Substitutions in a minibinder against a DUF1573 domain-containing protein

The target is a DUF1573 domain-containing protein from Eubacteriales.

Target sequence: MAINLNDIMAEDFQIVVEEYVDRNKNLLDTMSKYQTAAGRLNRAITKAATQCGCISLAGKKREGQAKTNVSGKLCKNCREAIEKEMGDVLFYHAAMCNALGLSIYDVMLKEKQTLFALGEYTLK

Starting binder sequence: GDYEFFKYFTAEQILNFLQTELTTFELEIEAGEQTKEEVEENAKDGLDMHSTAVEFMEDEGFPEADIQQAKELFQAFQEAVQ

Predicted complex (target, then binder):
Amino acid sequence: MAINLNDIMAEDFQIVVEEYVDRNKNLLDTMSKYQTAAGRLNRAITKAATQCGCISLAGKKREGQAKTNVSGKLCKNCREAIEKEMGDVLFYHAAMCNALGLSIYDVMLKEKQTLFALGEYTLK
Amino acid sequence: GDYEFFKYFTAEQILNFLQTELTTFELEIEAGEQTKEEVEENAKDGLDMHSTAVEFMEDEGFPEADIQQAKELFQAFQEAVQ
């Protein structure tokens, strides 16, 4: 049985996050910060489209062609802003997992198994 | 905001977007962790986005019920800024 480096990375991230959650370890506060982090991420993506213009979220692509309604390429500034907010989302996600005794790896594995087993039926 | 941003979305997508922006703003205010400058910038951006969505929907002749819903979200955002 080989150790998967992805397993180790997820566990290491949870350990690191636990060391840096030093303000109000109240779970309710962590849940609120998770929601605001998601909101800031959404705003950063929206600003990339509406204020910068480096990407466009112009509706659905024609059926059967495009995989996404996103076109263009993130500029350096928008990429950095979005990566920062994405990092915060991941931080608070891990903080909630730690508070609830959940393994990020186990959660991801269970979701992956569900998606594989149900295929197109589980499209979200 | 950018008027062209709304051009390719349905009424439902626009209304969901406006609701999400309002909810985010309200949660950030409750958290109380923003600088004054961040609050002012987010308030301006949110008000501009909501008002632009209402104007877009009116210009394109969206159903009155949908336009009214957008106006109510805009009003709620204005109240949250106060």
């Amino acid at each position: 049985m080989a150790i998967n480096l992805n397993d180790i990375m997820a566990e290491d991230f949870q350990i690191v996050v636990e060391e840096y959650v030093d303000r109000n370890k109240n779970l309710l506060d962590t849940m609120s910060k998770y929601q605001t982090a998601a909101g800031r991420l959404n705003r950063a993506i929206t600003k990339a489209a509406t204020q910068c213009g480096c990407i466009s979220l112009a509706g659905k692509k024609r059926e059967g062609q495009a995989k996404t309604n996103v076109s263009g390429k993130l500029c350096k500034n928008c990429r950095e802003a979005i990566e920062k907010e994405m990092g915060d989302v991941l931080f608070y996600h891990a903080a909630m997992c730690n508070a609830l005794g959940l393994s990020i790896y186990d959660v991801m594995l269970k979701e992956k198994q569900t998606l594989f087993a149900l295929g197109e039926y589980t499209l979200k | 905001g950018d008027y062209e941003f709304f051009k390719y979305f349905t009424a439902e997508q626009i209304l969901n977007f406006l609701q999400t922006e309002l909810t985010t703003f309200e949660l950030e205010i409750e958290a109380g962790e923003q600088t004054k400058e961040e609050v002012e910038e987010n308030a301006k951006d949110g008000l501009d986005m909501h008002s632009t969505a209402v104007e877009f929907m009116e210009d394109e002749g969206f159903p009155e019920a949908d336009i009214q819903q957008a106006k109510e979200l805009f009003q709620a955002f204005q109240e949250a800024v106060q």

All structures and effects on binding come from a structure prediction model and are not measurements.

The first mutant, p.Thr24Tyr, is predicted to bind worse than the starting design. Thr24 sits in the binder's second helix and rests against target Gly39. Glycine has no side chain, so a neighbouring helix can come very close to its backbone, and a compact threonine suits that spacing. With tyrosine, the binder can no longer be placed reliably on the target, possibly because the ring needs more room than the site offers. The starting design remains the running best.

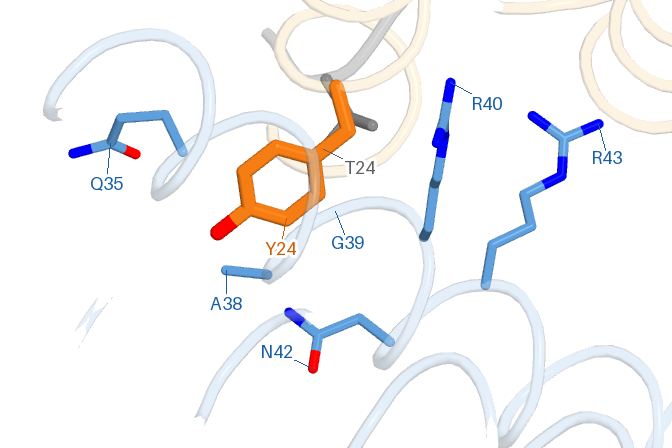
Binder p.Thr24Tyr near target Gly39, Arg40, Asn42 and Arg43, with the old side chain in gray, the new one in orange and target residues in blue. Throughout, dashed lines are the polar contacts of just the one model drawn; the text counts only contacts that most of the models share.

With p.Phe5Glu, the modelled interface deteriorates. Phe5, in the binder's first helix, lies against target Thr46, Thr50 and Leu57, where threonine methyl groups and a leucine offer a largely nonpolar surface. The glutamate mutant has no dependable bound arrangement to inspect. A reasonable inference is that it gives up hydrophobic packing and brings a charge to a patch poorly equipped to replace the water around it.

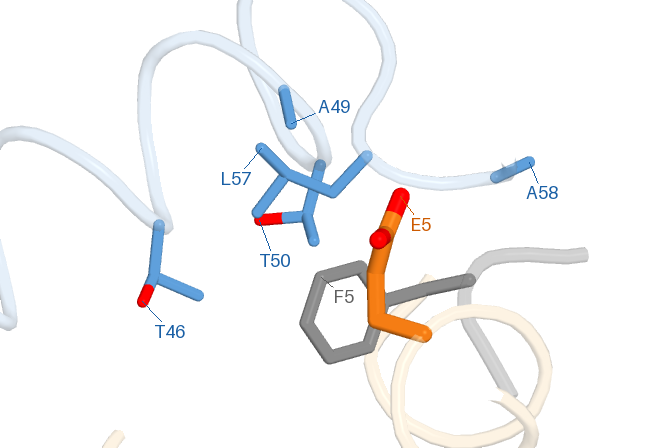
Binder p.Phe5Glu with target Thr46, Ala49, Thr50, Leu57 and Ala58.

At the same position, p.Phe5Trp is predicted to diminish binding. Tryptophan keeps the aromatic character that phenylalanine presents to target Thr46, Thr50 and Leu57, yet the binder's placement again becomes uncertain. Taken with the glutamate result, this suggests that the patch selects for size and shape as well as nonpolar chemistry. The binder keeps Phe5.

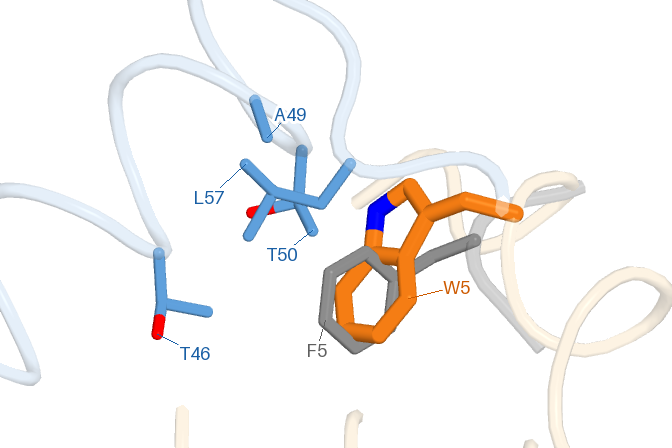
Binder p.Phe5Trp laid onto the starting design's pose, beside target Thr46, Ala49, Thr50 and Leu57.

The substitution p.Phe17Met is predicted to be tolerated, leaving binding about level with the running best. In the binder's second helix, Phe17 leans on target Thr46, whereas the more flexible methionine finds no lasting partner. Elsewhere, binder Glu21 gains a salt bridge to target Arg43, and binder Glu28 settles against target Arg40. These gains may offset the lost contact, or the ring may contribute little to begin with. Methionine is not carried forward.

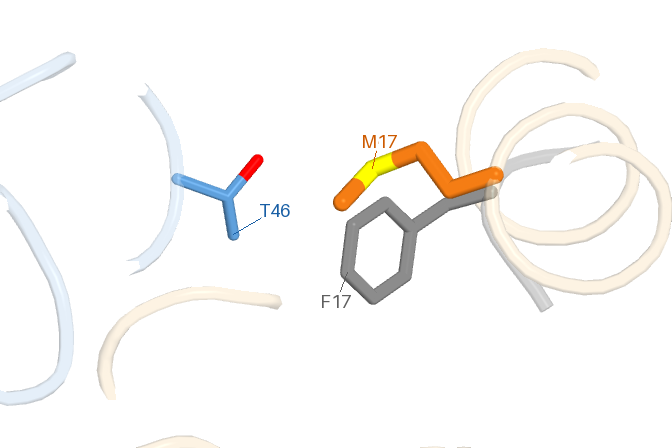
Binder p.Phe17Met next to target Thr46.

Predicted binding is essentially unchanged by p.Thr20Ser. Thr20, also in the binder's second helix, only grazes target Asn42, and serine does the same. The substitution keeps the hydroxyl and removes a methyl group that appears to do little in this design. The running best keeps its threonine.

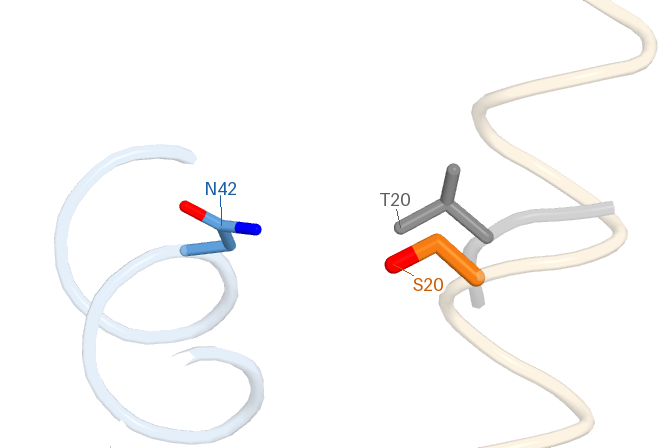
Binder p.Thr20Ser next to target Asn42.

With p.Phe17Gln, the modelled interface improves. The ring's packing against target Thr46 gives way to a polar amide that just brushes target Asn42 and Thr46. Along the same helix, binder Thr20 now rests on target Asn42, and binder Glu21 forms a salt bridge with target Arg43. In exchange, binder Glu28 leaves target Thr36, binder Asn42 stops packing against target Arg43, and binder Asp45 loses its hydrogen bond to target Gln51.

Glutamine may suit these polar neighbours better than either phenylalanine or methionine and let the helix seat differently. The Glu21 salt bridge is unlikely to be the whole explanation, since it also appears in the methionine mutant without a net gain. This mutant becomes the running best.

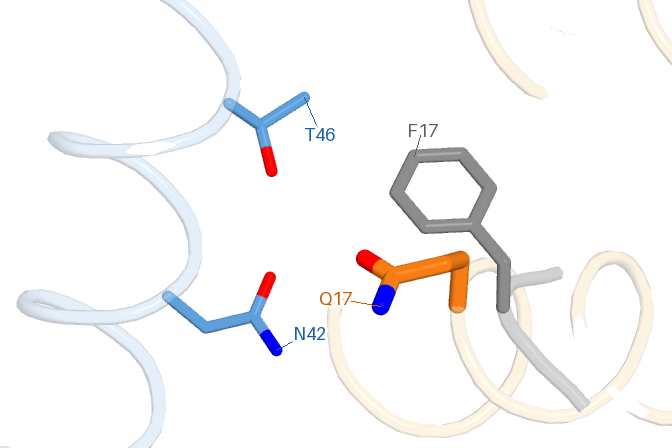
Binder p.Phe17Gln with target Asn42 and Thr46.

On that background, p.Glu28Asp is predicted to bind far worse. Glu28 extends from the binder's second helix to form a salt bridge with target Arg43. Aspartate has the same charge on a side chain one methylene shorter, and with it the model finds no convincing way to dock the binder. Reach therefore seems to matter here, although an uncertain structure cannot show which interaction suffers.

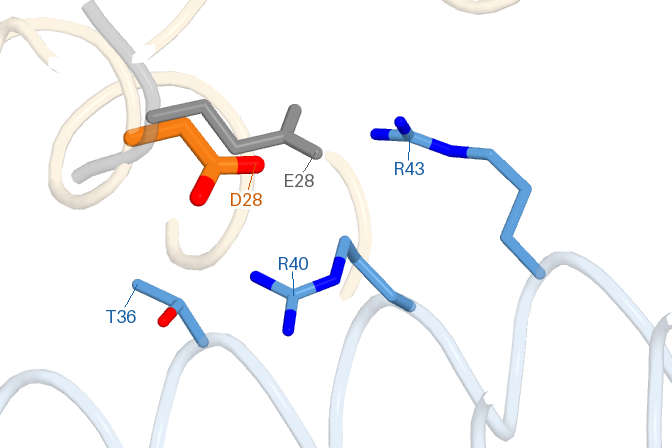
Binder p.Glu28Asp with target Thr36, Arg40 and Arg43.

The mutant p.Glu28Tyr has much weaker predicted binding than the running best. Tyrosine removes the carboxylate that pairs with target Arg43 and puts a bulky neutral ring in its place, leaving the complex poorly defined. Aromatic rings can stack on arginine, but there is no sign of such compensation here. Both results at this position are consistent with a need for negative charge at glutamate's length.

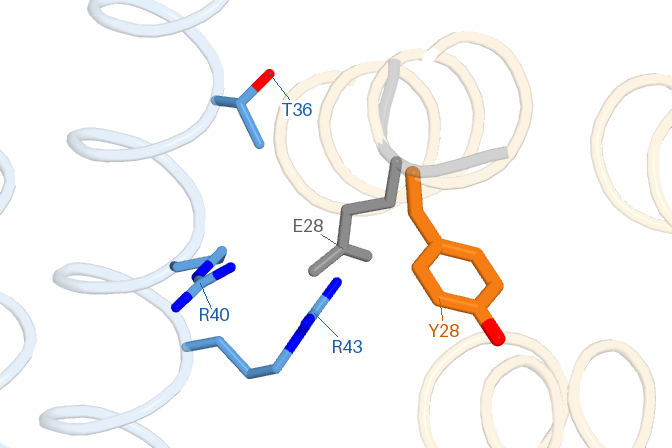
Binder p.Glu28Tyr laid onto the running best's pose, near target Thr36, Arg40 and Arg43.

Made in the binder that carries Gln17, p.Thr24Tyr is predicted to be severely damaging. Binder Thr24 still lies against target Gly39 in the running best, and tyrosine once more leaves no trustworthy bound structure. Whatever adjustment glutamine brings to the second helix, it apparently opens no space for a large ring over the glycine.

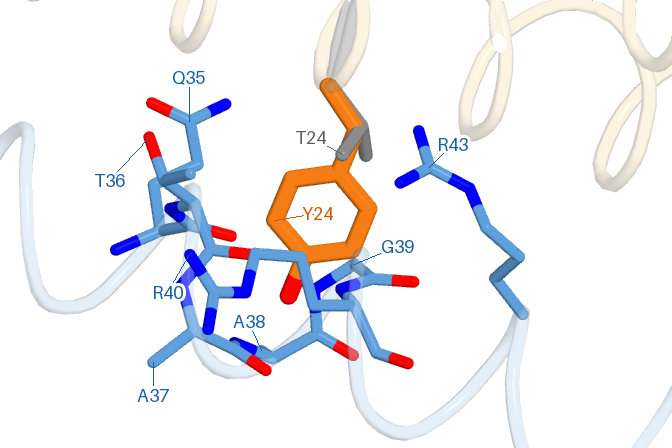
Binder p.Thr24Tyr superimposed on the running best's pose, with target residues including Gln35, Thr36, Gly39, Arg40 and Arg43.

The modelled interface deteriorates sharply with p.Glu21Asp. Binder Glu21 makes the salt bridge to target Arg43 that appeared alongside Gln17, and with aspartate the binder's position is unresolved. As at binder position 28, keeping the charge is not enough. Glu21 and Glu28 lie two turns apart on one face of the binder's helix, and each plausibly needs its full length to engage the arginine they share.

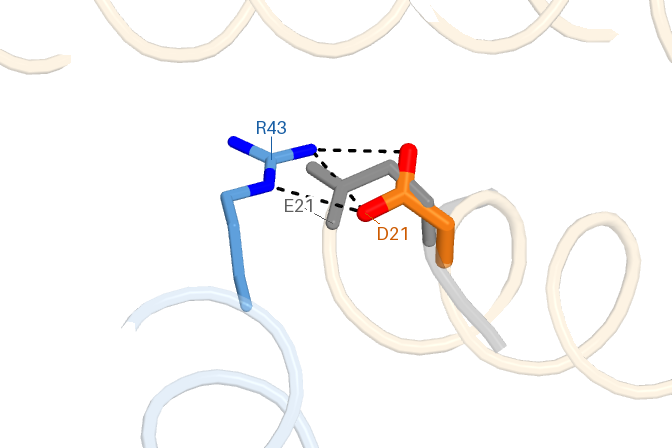
Binder p.Glu21Asp beside target Arg43.

The substitution p.Asp2Phe is predicted to boost binding. Asp2, at the start of the binder's first helix, makes only glancing contact with target Thr50, while phenylalanine packs against it. The hydrogen bond from binder Asp45 to target Gln51 also returns. The ring probably extends the nonpolar contact that binder Phe5 makes one turn away, covering threonine surface that a carboxylate is ill suited to bury. The running best now carries p.Asp2Phe + p.Phe17Gln.

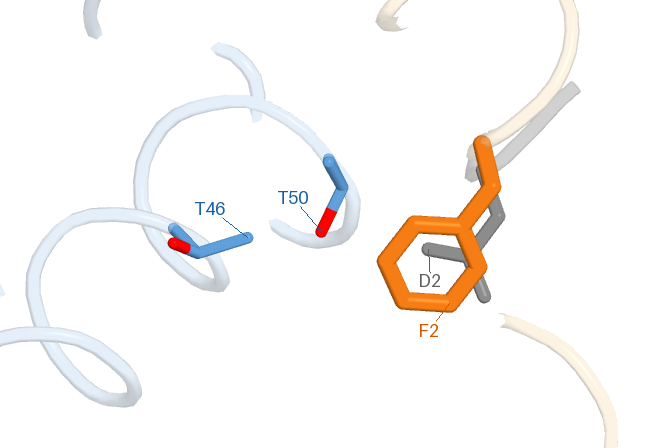
Binder p.Asp2Phe with target Thr46 and Thr50.

When p.Thr24Tyr is added to this design, predicted binding is far weaker. The close fit between binder Thr24 and target Gly39 is again replaced by a complex that the model cannot settle. Extra packing by the first helix does not rescue it, and the same direction of effect on three backgrounds points to a local limit on side-chain size.

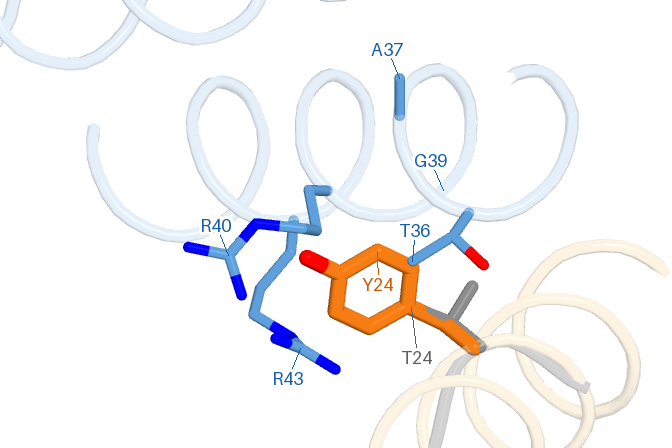
Binder p.Thr24Tyr overlaid on the running best's pose, near target Thr36, Ala37, Gly39, Arg40 and Arg43.

The mutant p.Asp45Leu is predicted to bind better than the running best. Asp45, in the binder's third helix, hydrogen bonds to target Gln51. Leucine gives up that bond and instead nestles against target Arg43, Lys47 and Gln51, while binder Phe2 extends its contact to target Thr46.

An acid might look like the natural partner for such a basic patch. However, arginine, lysine and glutamine all carry their polar ends on hydrocarbon stems, and covering those stems may be worth more than a hydrogen bond that competes with water. Leucine is kept, so the running best becomes p.Asp2Phe + p.Phe17Gln + p.Asp45Leu.

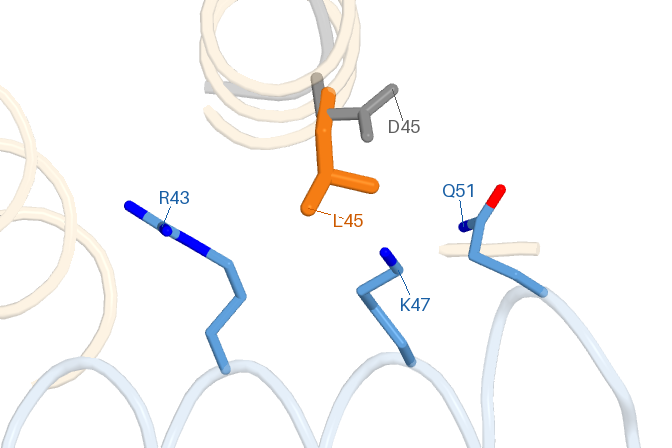
Binder p.Asp45Leu with target Arg43, Lys47 and Gln51.

The substitution p.Glu33Tyr is predicted to be damaging. Binder Glu33, in the loop after the second helix, forms a salt bridge with target Lys33, a residue that tyrosine scarcely contacts. The simplest reading is that a useful charge pair is lost with no packing to replace it. The binder keeps Glu33.

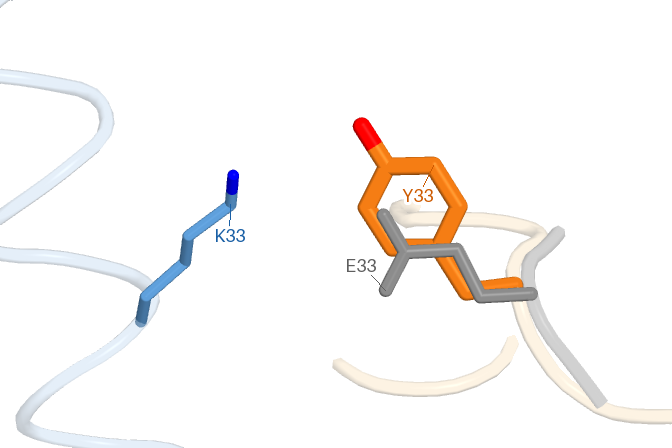
Binder p.Glu33Tyr beside target Lys33.

Predicted binding is weaker with p.Phe2Leu. Binder Phe2 spans target Thr46 and Thr50, whereas leucine reaches only Thr50. The backbone hydrogen bond between binder Gly1 and target Thr50 also disappears, as does the contact of binder Leu45 with target Gln51. Since both aspartate and leucine rank below phenylalanine here, the position seems to favor a broad nonpolar surface, which may also steady neighbouring contacts. Phe2 stays in the binder.

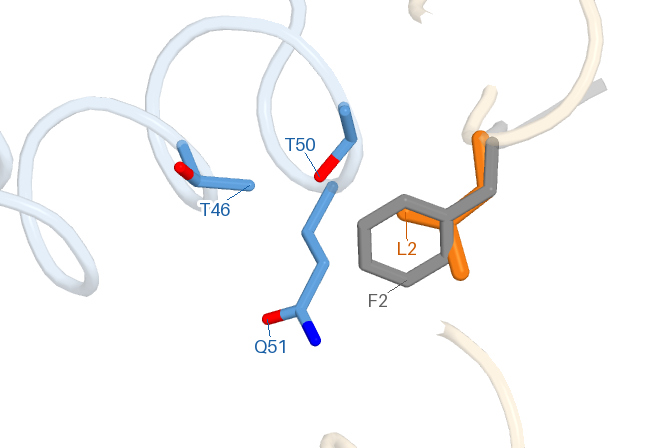
Binder p.Phe2Leu with target Thr46, Thr50 and Gln51.

Applied to the current running best, p.Glu28Asp is predicted to diminish binding greatly. In this design, binder Glu28 forms salt bridges with target Arg40 and Arg43 and also lies along Arg40. Aspartate keeps the salt bridges but loses that packing, while binder Thr24 gains contact with target Arg40. These modest changes do not readily explain so large a drop. The shorter side chain may hold its partners in poorer geometry, which would fit the earlier aspartate result at this position.

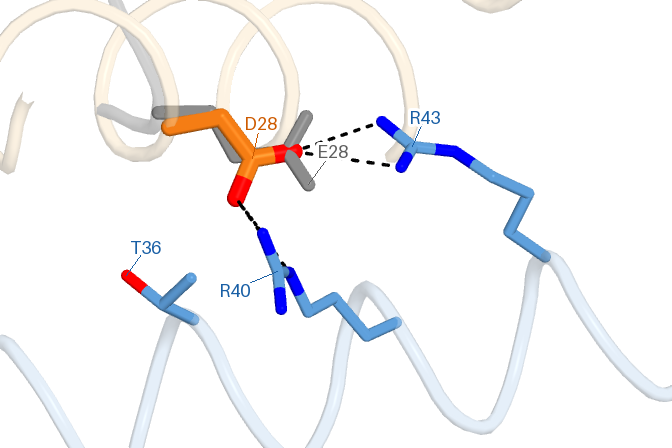
Binder p.Glu28Asp among target Thr36, Arg40 and Arg43.

The best design overall is p.Asp2Phe + p.Phe17Gln + p.Asp45Leu. It is predicted to bind far better than the starting design, and its interface is modelled with confidence.

Final binder sequence: GFYEFFKYFTAEQILNQLQTELTTFELEIEAGEQTKEEVEENAKLGLDMHSTAVEFMEDEGFPEADIQQAKELFQAFQEAVQ

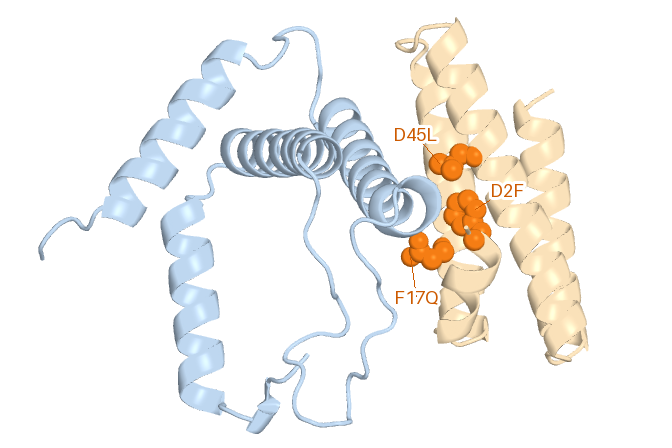
The whole final complex, with the target in pale blue, the binder in pale orange and the side chains from p.Asp2Phe + p.Phe17Gln + p.Asp45Leu as orange spheres.

The predictions favor a binder that covers target Thr46, Ala49, Thr50 and Leu57 with well-fitted aromatic rings, and phenylalanine is the best residue tried at binder positions 2 and 5. Binder Tyr8 and Phe9 continue this patch onto target Ala58 and Leu57, and binder Leu27 meets target Gln35 and Thr36, though these binder positions are untested. At binder position 45, leucine is preferred to aspartate against target Arg43, Lys47 and Gln51.

Along the binder's second helix and the following loop, the predictions favor polar residues of the appropriate length. These are glutamine at 17, which hydrogen bonds to target Asn42 in the final model, compact threonine at 24 over target Gly39, and glutamates at 21, 28 and 33 to pair with target Arg43, Arg40 and Lys33. They argue most strongly against a bulky ring at binder position 24 or 28 and against shortening binder Glu21 or Glu28 to aspartate. They also disfavor glutamate or tryptophan at binder position 5, aspartate or leucine at 2, and tyrosine in place of the acid at 33.